The target is thioredoxin TrxB1_1 from Actinomycetes, and the sequence used here may be a single domain of it. Thioredoxins are small proteins that reduce disulfide bonds in other proteins. The binder is a minibinder of 65 residues.

Target sequence: MPTVSLNHDTFESTVTDNSLVLVDFWASYCRPCHAFAPTYERSAQTHPDVVHAKVDTQTEPALAAAAGVRSIPTVMAFRDGVLVITSPVPCPRPSSKT

Starting binder sequence: MNFFEGMSKELLVDFLIFVAQSAMDEDESEEELFRKFMRMMKKNGFSEEEGKKYFKEFLKIIKNQ

Computed backbone of the complex, before any changes:
Amino acid sequence: MPTVSLNHDTFESTVTDNSLVLVDFWASYCRPCHAFAPTYERSAQTHPDVVHAKVDTQTEPALAAAAGVRSIPTVMAFRDGVLVITSPVPCPRPSSKT
Amino acid sequence: MNFFEGMSKELLVDFLIFVAQSAMDEDESEEELFRKFMRMMKKNGFSEEEGKKYFKEFLKIIKNQ
């Protein structure tokens, strides 16, 4: 199942009309978001019963703020319109010097 | 600080789906939750011992708030 882009007009209905929805909050300037995207797309293919949605925080800053997004990439999971869990996506630490 | 920092991106997504699937089903027993969690961990290449360790950390996170 392909991922679907949401905006402020489609977000609530998508989350409410489907039993299980993930939402990836991302932005084009965000390198960790681009690193995560292949994993998210693969999950959409292997979990066709779960809606994999995406929100571009540059075009939807108010939606991201209302959802409580504090960092990107962040994934939120909704069940029957209710937010169940929010998690930032871990990324390699670019300043690590081990 | 949370156990998510050690996860692969693939495990993280599977975990989020797992939590959403489990959190809204009735009062699942801790035993049922454990079995589902261990199945997810095994699918992602973790040993039984690793899975048990992560499950304890997971419970601390969801029960402590």

The site on the target combines one helix with neighboring strands and loops. The helix offers F36, T39, R42 and S43, a mixture of aromatic, polar and positively charged groups. The strands supply a largely greasy surface, including L20, L22, V75, A77, V82, V84 and I85, with R79 as a charged exception. Loop residues H47, D49, V50, V89 and P90 lie around it.

The starting binder met this site mainly with its first helix. Its L12, V13, L16, I17 and V19 faced nonpolar parts of the target, its K9 and E10 sat by the target's helix, and its Q21 and M24 reached R79. Structures and effects on binding alike were computed from models, and no experiment has yet tested them.

Each variant below was built on the template, meaning the best design so far, and was compared with it.

## Variant 1: positions 10, 21 and 24

This variant combined E to D at position 10, Q to L at position 21 and M to Q at position 24. In the template, the binder's E10 hydrogen-bonded to the target's T39 and packed against it. Q21 lay against L20 and hydrogen-bonded to R79 through its own backbone, while M24, in the loop after the helix, rested on R79.

The combination was predicted to be strongly deleterious, and the template stayed as it was. The model gave no dependable placement for the altered binder, so its new contacts can't be described. D keeps the negative charge of E but is shorter, which may have weakened the approach to T39. With three edits made together, the loss can't be assigned to any one.

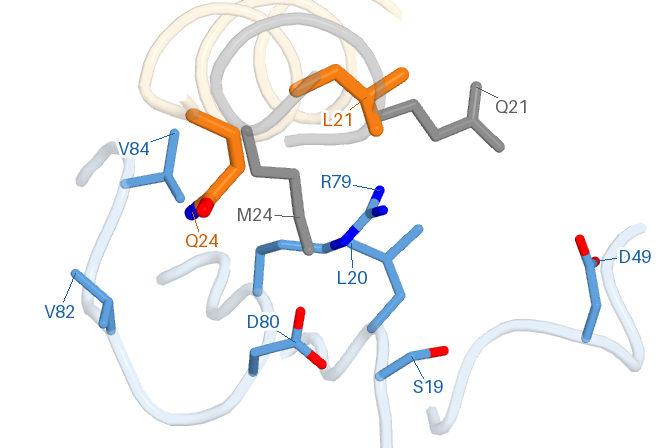
Q to L at position 21 and M to Q at position 24, with old side chains in gray, new ones in orange and target residues, including L20, R79 and V82, in blue. Only one of the repeated predictions is pictured each time, with dashes for its possible hydrogen bonds; the discussion ignores those that don't recur across predictions.

## Variant 2: positions 9, 43 and 46

Here K became P at position 9, K became A at position 43 and F became V at position 46. K9, near the start of the binder's first helix, packed on the target's F36 and T39. K43, in the second helix, only grazed H47, and F46 had no lasting contact with the target.

Predicted affinity rose, and all three edits were carried into the template. P9 still packed on F36 and T39, A43 no longer touched the target, and V46 remained clear of it. An uncharged side chain may suit the neighborhood of F36 better than a lysine does, but this variant alone doesn't show which edit helped.

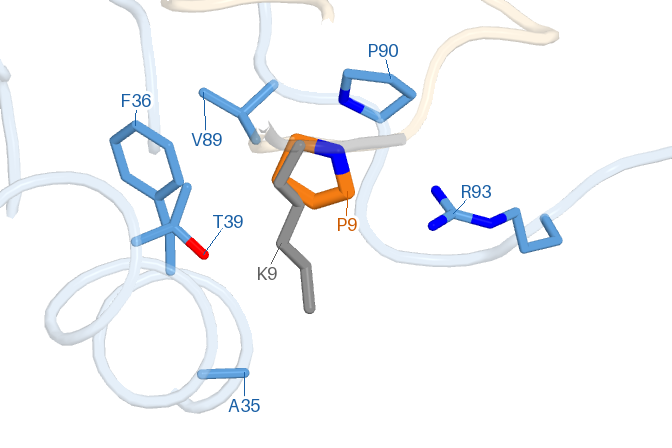
K to P at position 9, near the target's F36, T39 and V89.

## Variant 3: position 16

The edit was L to Y at position 16, in the middle of the first helix. L16 packed on the target's V75, I85 and S87, so a nonpolar side chain was sitting on a mostly nonpolar patch.

This variant was expected to reduce affinity and was not adopted. On paper Y16 did more: it packed along V75, M76, A77, I85, T86 and S87, and its side chain hydrogen-bonded to the backbone of T86 and S87. The binder's F15 also gained packing on I85. The added contacts therefore don't explain the loss, though the larger, more polar side chain may simply have fitted less well than leucine.

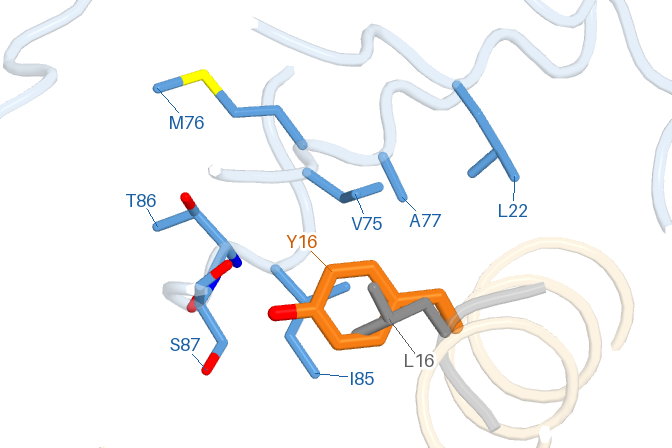
L to Y at position 16, beside the target's V75, A77, I85 and S87.

## Variant 4: position 5

At position 5, in the loop before the first helix, E was changed to A. E5 had only a glancing contact with the target's P90.

The edit was predicted to be neutral, and the template was kept. A5 touched P90 just as lightly. Removing a charge that had no partner on the target would be expected to matter little.

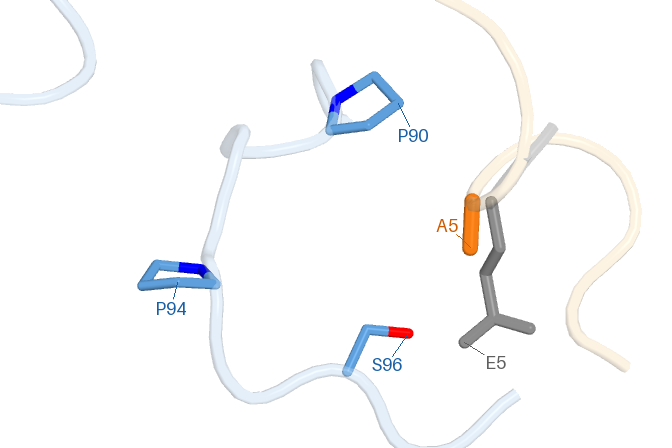
E to A at position 5, with the target's P90, P94 and S96.

## Variant 5: position 14

This variant carried D to Y at position 14. D14 sits on the first helix, where it hydrogen-bonded to the target's H47.

Predicted affinity fell, so D14 was retained. Y14 packed on T46 and H47, but the hydrogen bond was gone, and the binder's P9 lost its packing on T39. Aromatic contact with H47 was apparently a poor exchange for the smaller, acidic partner.

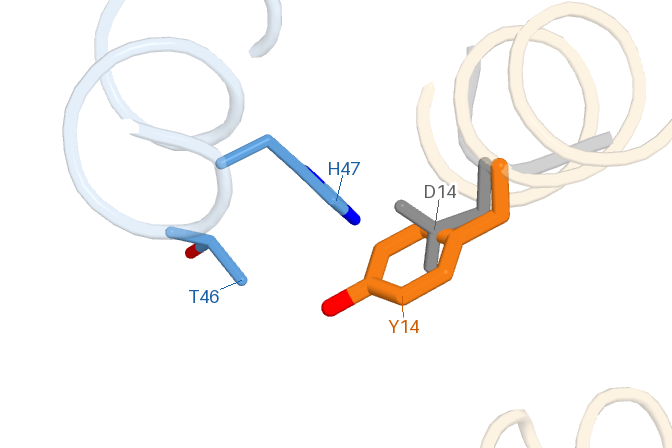
D to Y at position 14, facing the target's T46 and H47.

## Variant 6: position 23

A was replaced by F at position 23, in the loop that follows the first helix. A23 packed on the target's R79 and hydrogen-bonded to it through its own backbone.

The edit was predicted to be beneficial and became part of the template. F23 kept both the backbone hydrogen bond and the packing on R79, and it added packing on V82 and V84. The likely reason is that a large nonpolar ring covers these valines, which the small alanine could not reach.

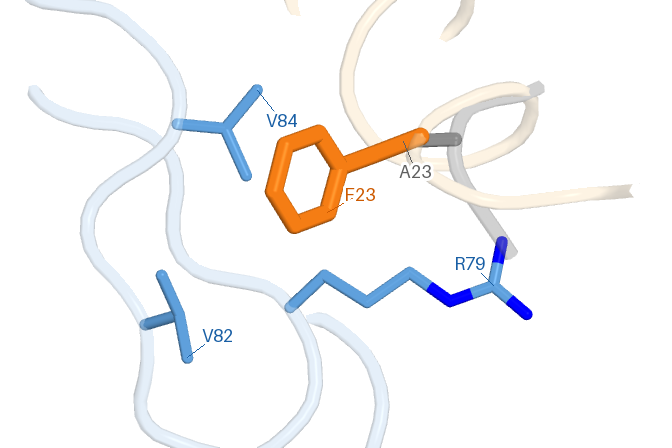
A to F at position 23, near the target's R79, V82 and V84.

## Variant 7: position 4

The edit was F to Y at position 4, in the loop near the start of the binder. F4 lightly brushed the target's I85, S87 and P90.

No real change in affinity was predicted, and F4 stayed. Y4 packed more firmly on S87 without forming a hydrogen bond there. The two side chains differ by a single hydroxyl, which seems to have gained nothing at this edge of the site.

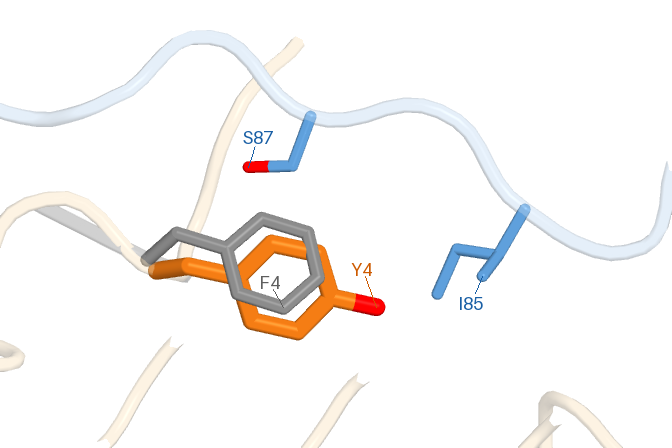
F to Y at position 4, with the target's I85 and S87.

## Variant 8: position 10

Position 10 was changed again, this time alone, from E to R. In the current template E10 hydrogen-bonded to the target's T39, packed on it and formed a salt bridge with R42.

The edit was predicted to be severely damaging, and E10 was kept. The model did not settle on a trustworthy placement, so no new contacts can be reported. The charge offers a plausible reason: R10 would bring a positive group toward the positive R42 where a negative one had been.

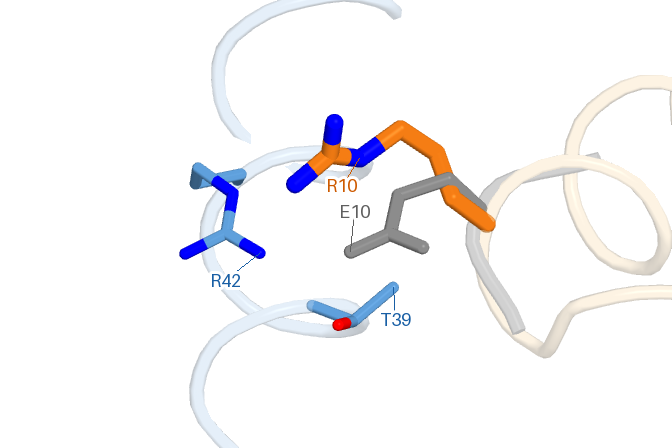
E to R at position 10, laid onto the earlier pose beside the target's T39 and R42.

## Variant 9: position 19

V became E at position 19, toward the end of the first helix. V19 packed on the target's I85, one nonpolar side chain against another.

A large drop in affinity was predicted, and V19 remained. E19 still packed on I85, but Q21 lost its backbone hydrogen bond to R79 and F23 lost its packing on V82. Placing a negative charge against I85 is probably costly, and the neighboring contacts weakened with it.

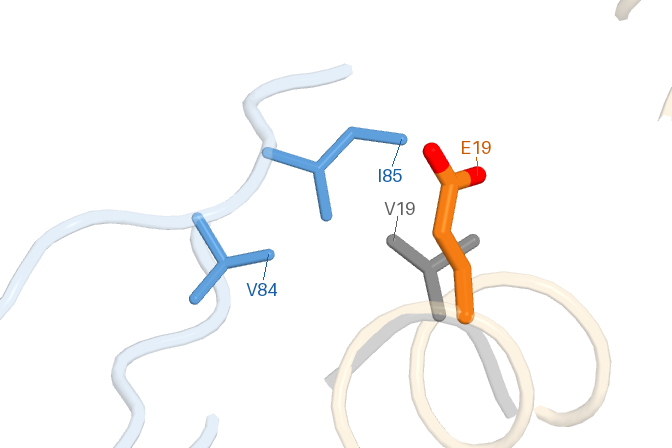
V to E at position 19, against the target's V84 and I85.

## Variant 10: positions 4, 12 and 23

Three edits came together: F to I at position 4, L to H at position 12 and F to E at position 23. F4 brushed the target's I85, S87 and P90. L12, on the first helix, packed on S87 and V89. F23 packed on R79, V82 and V84, with a backbone hydrogen bond to R79.

The set was expected to reduce affinity, and none of it was carried forward. I4 lost its light contact. H12 hydrogen-bonded to S87 and packed on V89 and P90, while E23 did little more than graze R79. Losing the nonpolar cover over V82 and V84 is a reasonable suspect, but the separate effects can't be told apart.

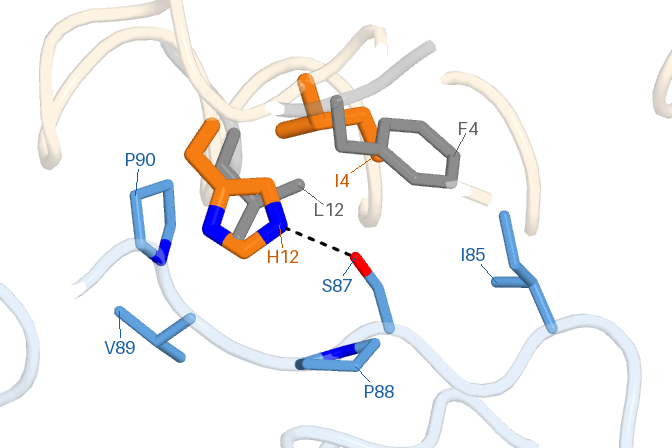
F to I at position 4 and L to H at position 12, near the target's I85, S87, V89 and P90.

## Variant 11: position 4

Position 4 was edited by itself, from F to L. As before, F4 made only light contact with the target's I85, S87 and P90.

Predicted affinity increased greatly, and L4 entered the template. Its own contacts were as light as those of F4. Elsewhere, the binder's P9 moved its packing from T39 to V89. These small shifts don't account for so large a gain, and its cause remains open.

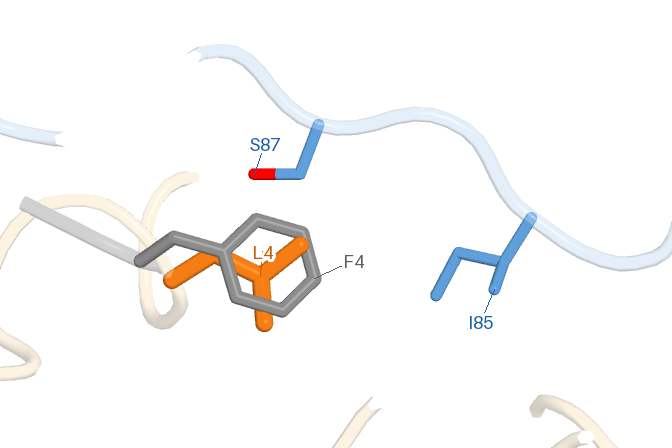
F to L at position 4, with the target's I85 and S87.

## Variant 12: position 9

The edit was P to K at position 9, restoring the residue of the starting binder. In the current template, P9 packed on the target's F36 and V89.

This was predicted to be highly deleterious, and P9 was kept. No reliable placement emerged for the variant, so K9's contacts are unknown. A positive charge beside nonpolar F36 and V89 is a likely handicap. The result also supports a useful role for P9 in this template, something the earlier three-edit variant could not isolate.

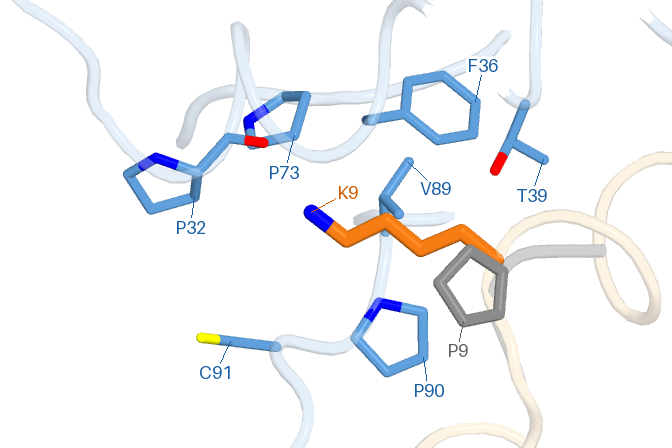
P to K at position 9, laid onto the earlier pose near the target's F36, T39 and V89.

## Variant 13: position 5

E was changed to F at position 5. E5 still had no more than a slight touch on the target's P90.

The edit was predicted to be tolerated, with affinity about level, and the template did not change. F5 also touched P90 only lightly. A large aromatic side chain brings little if it finds no surface to cover.

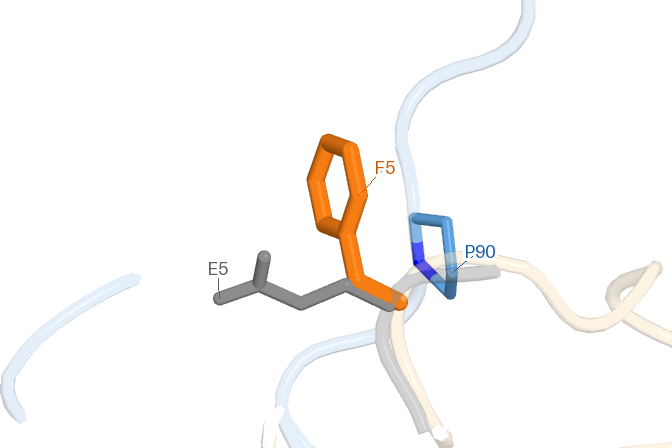
E to F at position 5, near the target's P90.

## Variant 14: position 17

This variant had I to M at position 17, on the first helix. I17 packed on the target's L22, H47 and V50.

Predicted affinity decreased, and I17 stayed. M17 packed on the same three residues, yet D14 lost its hydrogen bond to H47 and Q21 lost its backbone hydrogen bond to R79. The longer, more flexible methionine may fit this spot less neatly, disturbing contacts on either side.

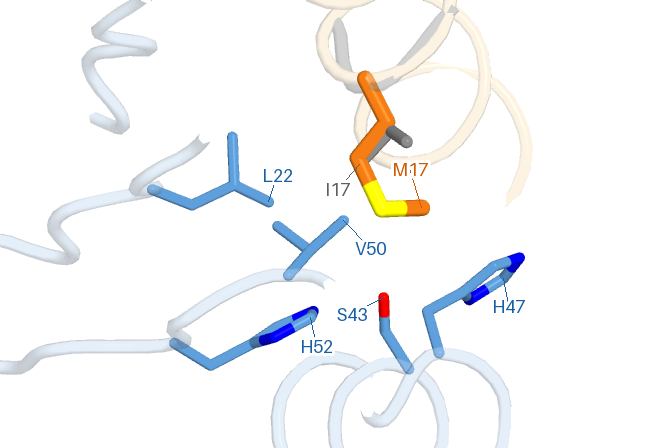
I to M at position 17, among the target's L22, H47 and V50.

## Variant 15: positions 10, 13 and 20

The edits were E to L at position 10, V to L at position 13 and A to Q at position 20. E10 held T39 by a hydrogen bond and R42 by a salt bridge. V13 packed on F36, and A20 hydrogen-bonded to R79 through its own backbone.

The combination was predicted to be severely deleterious and was set aside. The binder took up a different pose: L10 scarcely met R79, L13 packed on A77 and I85, and Q20 packed on F36 and P73 while its side chain hydrogen-bonded to the backbone of P73 and S87. Giving up the negative charge opposite R42 fits the loss, but the three edits can't be separated.

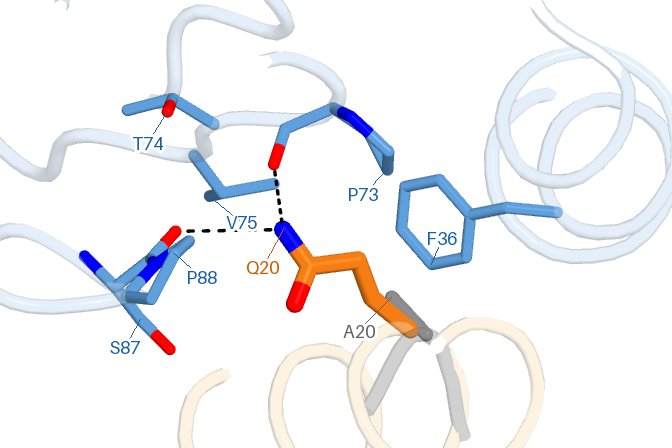
A to Q at position 20, with the old binder laid onto the new pose, near the target's F36, P73 and S87.

## Variant 16: position 7

M was changed to L at position 7, in the loop just before the first helix. M7 made only passing contact with the target's P90.

The edit was expected to reduce affinity, and M7 was retained. L7 touched P90 just as faintly, and the binder's I61 gained packing on I85. Nothing in these contacts explains the decline.

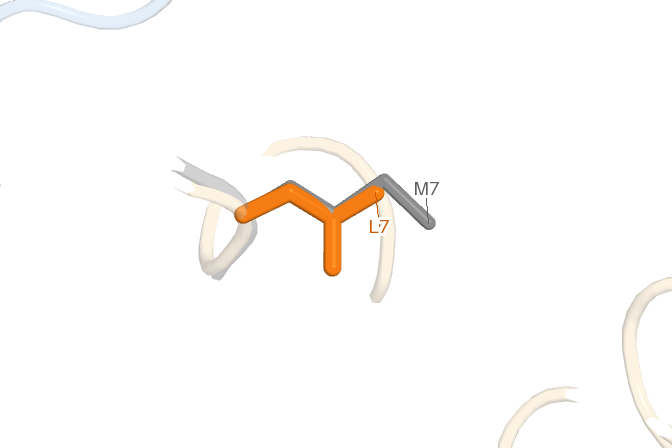
M to L at position 7, with no target residue close enough to be drawn.

## Variant 17: positions 4, 9 and 26

This variant joined L to F at position 4, P to E at position 9 and E to D at position 26. L4 lightly touched I85, S87 and P90, P9 packed on F36 and V89, and E26 had no steady contact with the target.

Predicted affinity fell sharply, and the template was left alone. F4 packed on I85 and S87. E9 packed on F36, T39 and V89 and hydrogen-bonded to T39, but E10 lost its own hydrogen bond to T39 and L12 lost its packing on S87. D26 remained out of contact. A charge at position 9 may again have been unwelcome, though the return of F4 could equally have contributed.

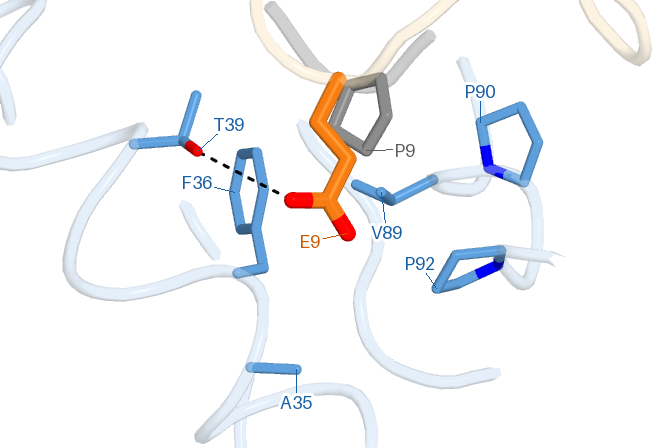
P to E at position 9, near the target's F36, T39 and V89.

## Variant 18: position 13

The edit was V to K at position 13, on the first helix. V13 packed on the target's F36.

It was predicted to be extremely damaging, and V13 was kept. The model offered no dependable placement, so K13's contacts can't be given. Exchanging a nonpolar side chain for a charged one next to F36 is the probable cause.

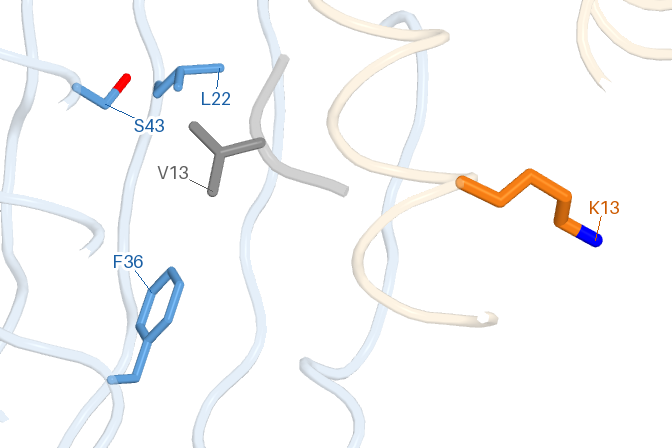
V to K at position 13, laid onto the earlier pose near the target's L22, F36 and S43.

## The resulting design

The best design was the template left by the F to L edit at position 4. Relative to the starting binder it carries L4, P9, F23, A43 and V46, and its predicted affinity is far higher. Its modeled interface is a confident one.

Final binder sequence: MNFLEGMSPELLVDFLIFVAQSFMDEDESEEELFRKFMRMMKANGVSEEEGKKYFKEFLKIIKNQ

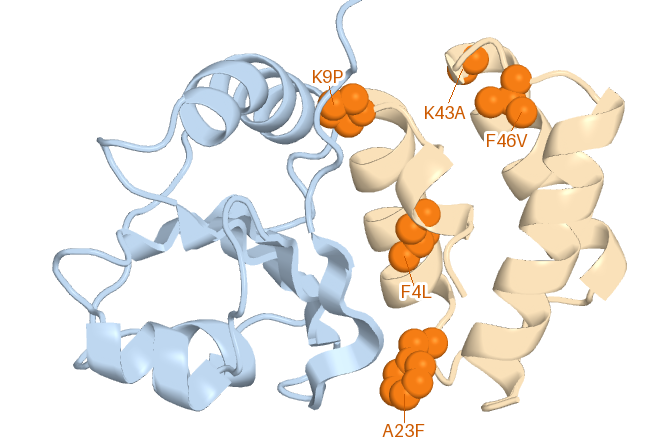
The whole final complex, with the target in pale blue, the binder in pale orange and the side chains that differ from the start as orange spheres.

## What this target wants from a binder

The predictions favor a first helix with a nonpolar face and a few well-placed acids. L16, I17 and V19 cover the target's V75, I85, L22 and V50, and each single edit there was expected to cost affinity, even when contacts were kept or gained. V13, beside F36, should stay nonpolar: lysine was predicted to be very harmful, while leucine was tried only alongside other edits. L12 also looks suited to its place by V89, but its one replacement, histidine, came in a group.

Acids belong at two positions. E10 pairs with T39 and R42, and reversing its charge was strongly disfavored; D and L appeared only in losing combinations. D14 serves H47 better than tyrosine did.

At position 9, the predictions favor proline near F36 and V89. Lysine fared far worse in the later template, and glutamate did so in company with other edits. Position 23 wants a large nonpolar side chain over V82 and V84, as phenylalanine improved on alanine; glutamate there was tested only in a group. The backbones of A20, Q21 and F23 all hydrogen-bond to R79, so edits nearby should leave that stretch undisturbed.

At the edge of the site, contacts are a weaker guide. Leucine is strongly favored over phenylalanine at position 4 and methionine over leucine at position 7, both without a clear cause. Position 5 accepted alanine and phenylalanine alike, which leaves it free for other needs. Above all, the predictions advise against putting charge on the greasy patches, and against counting an added contact as a gain in itself.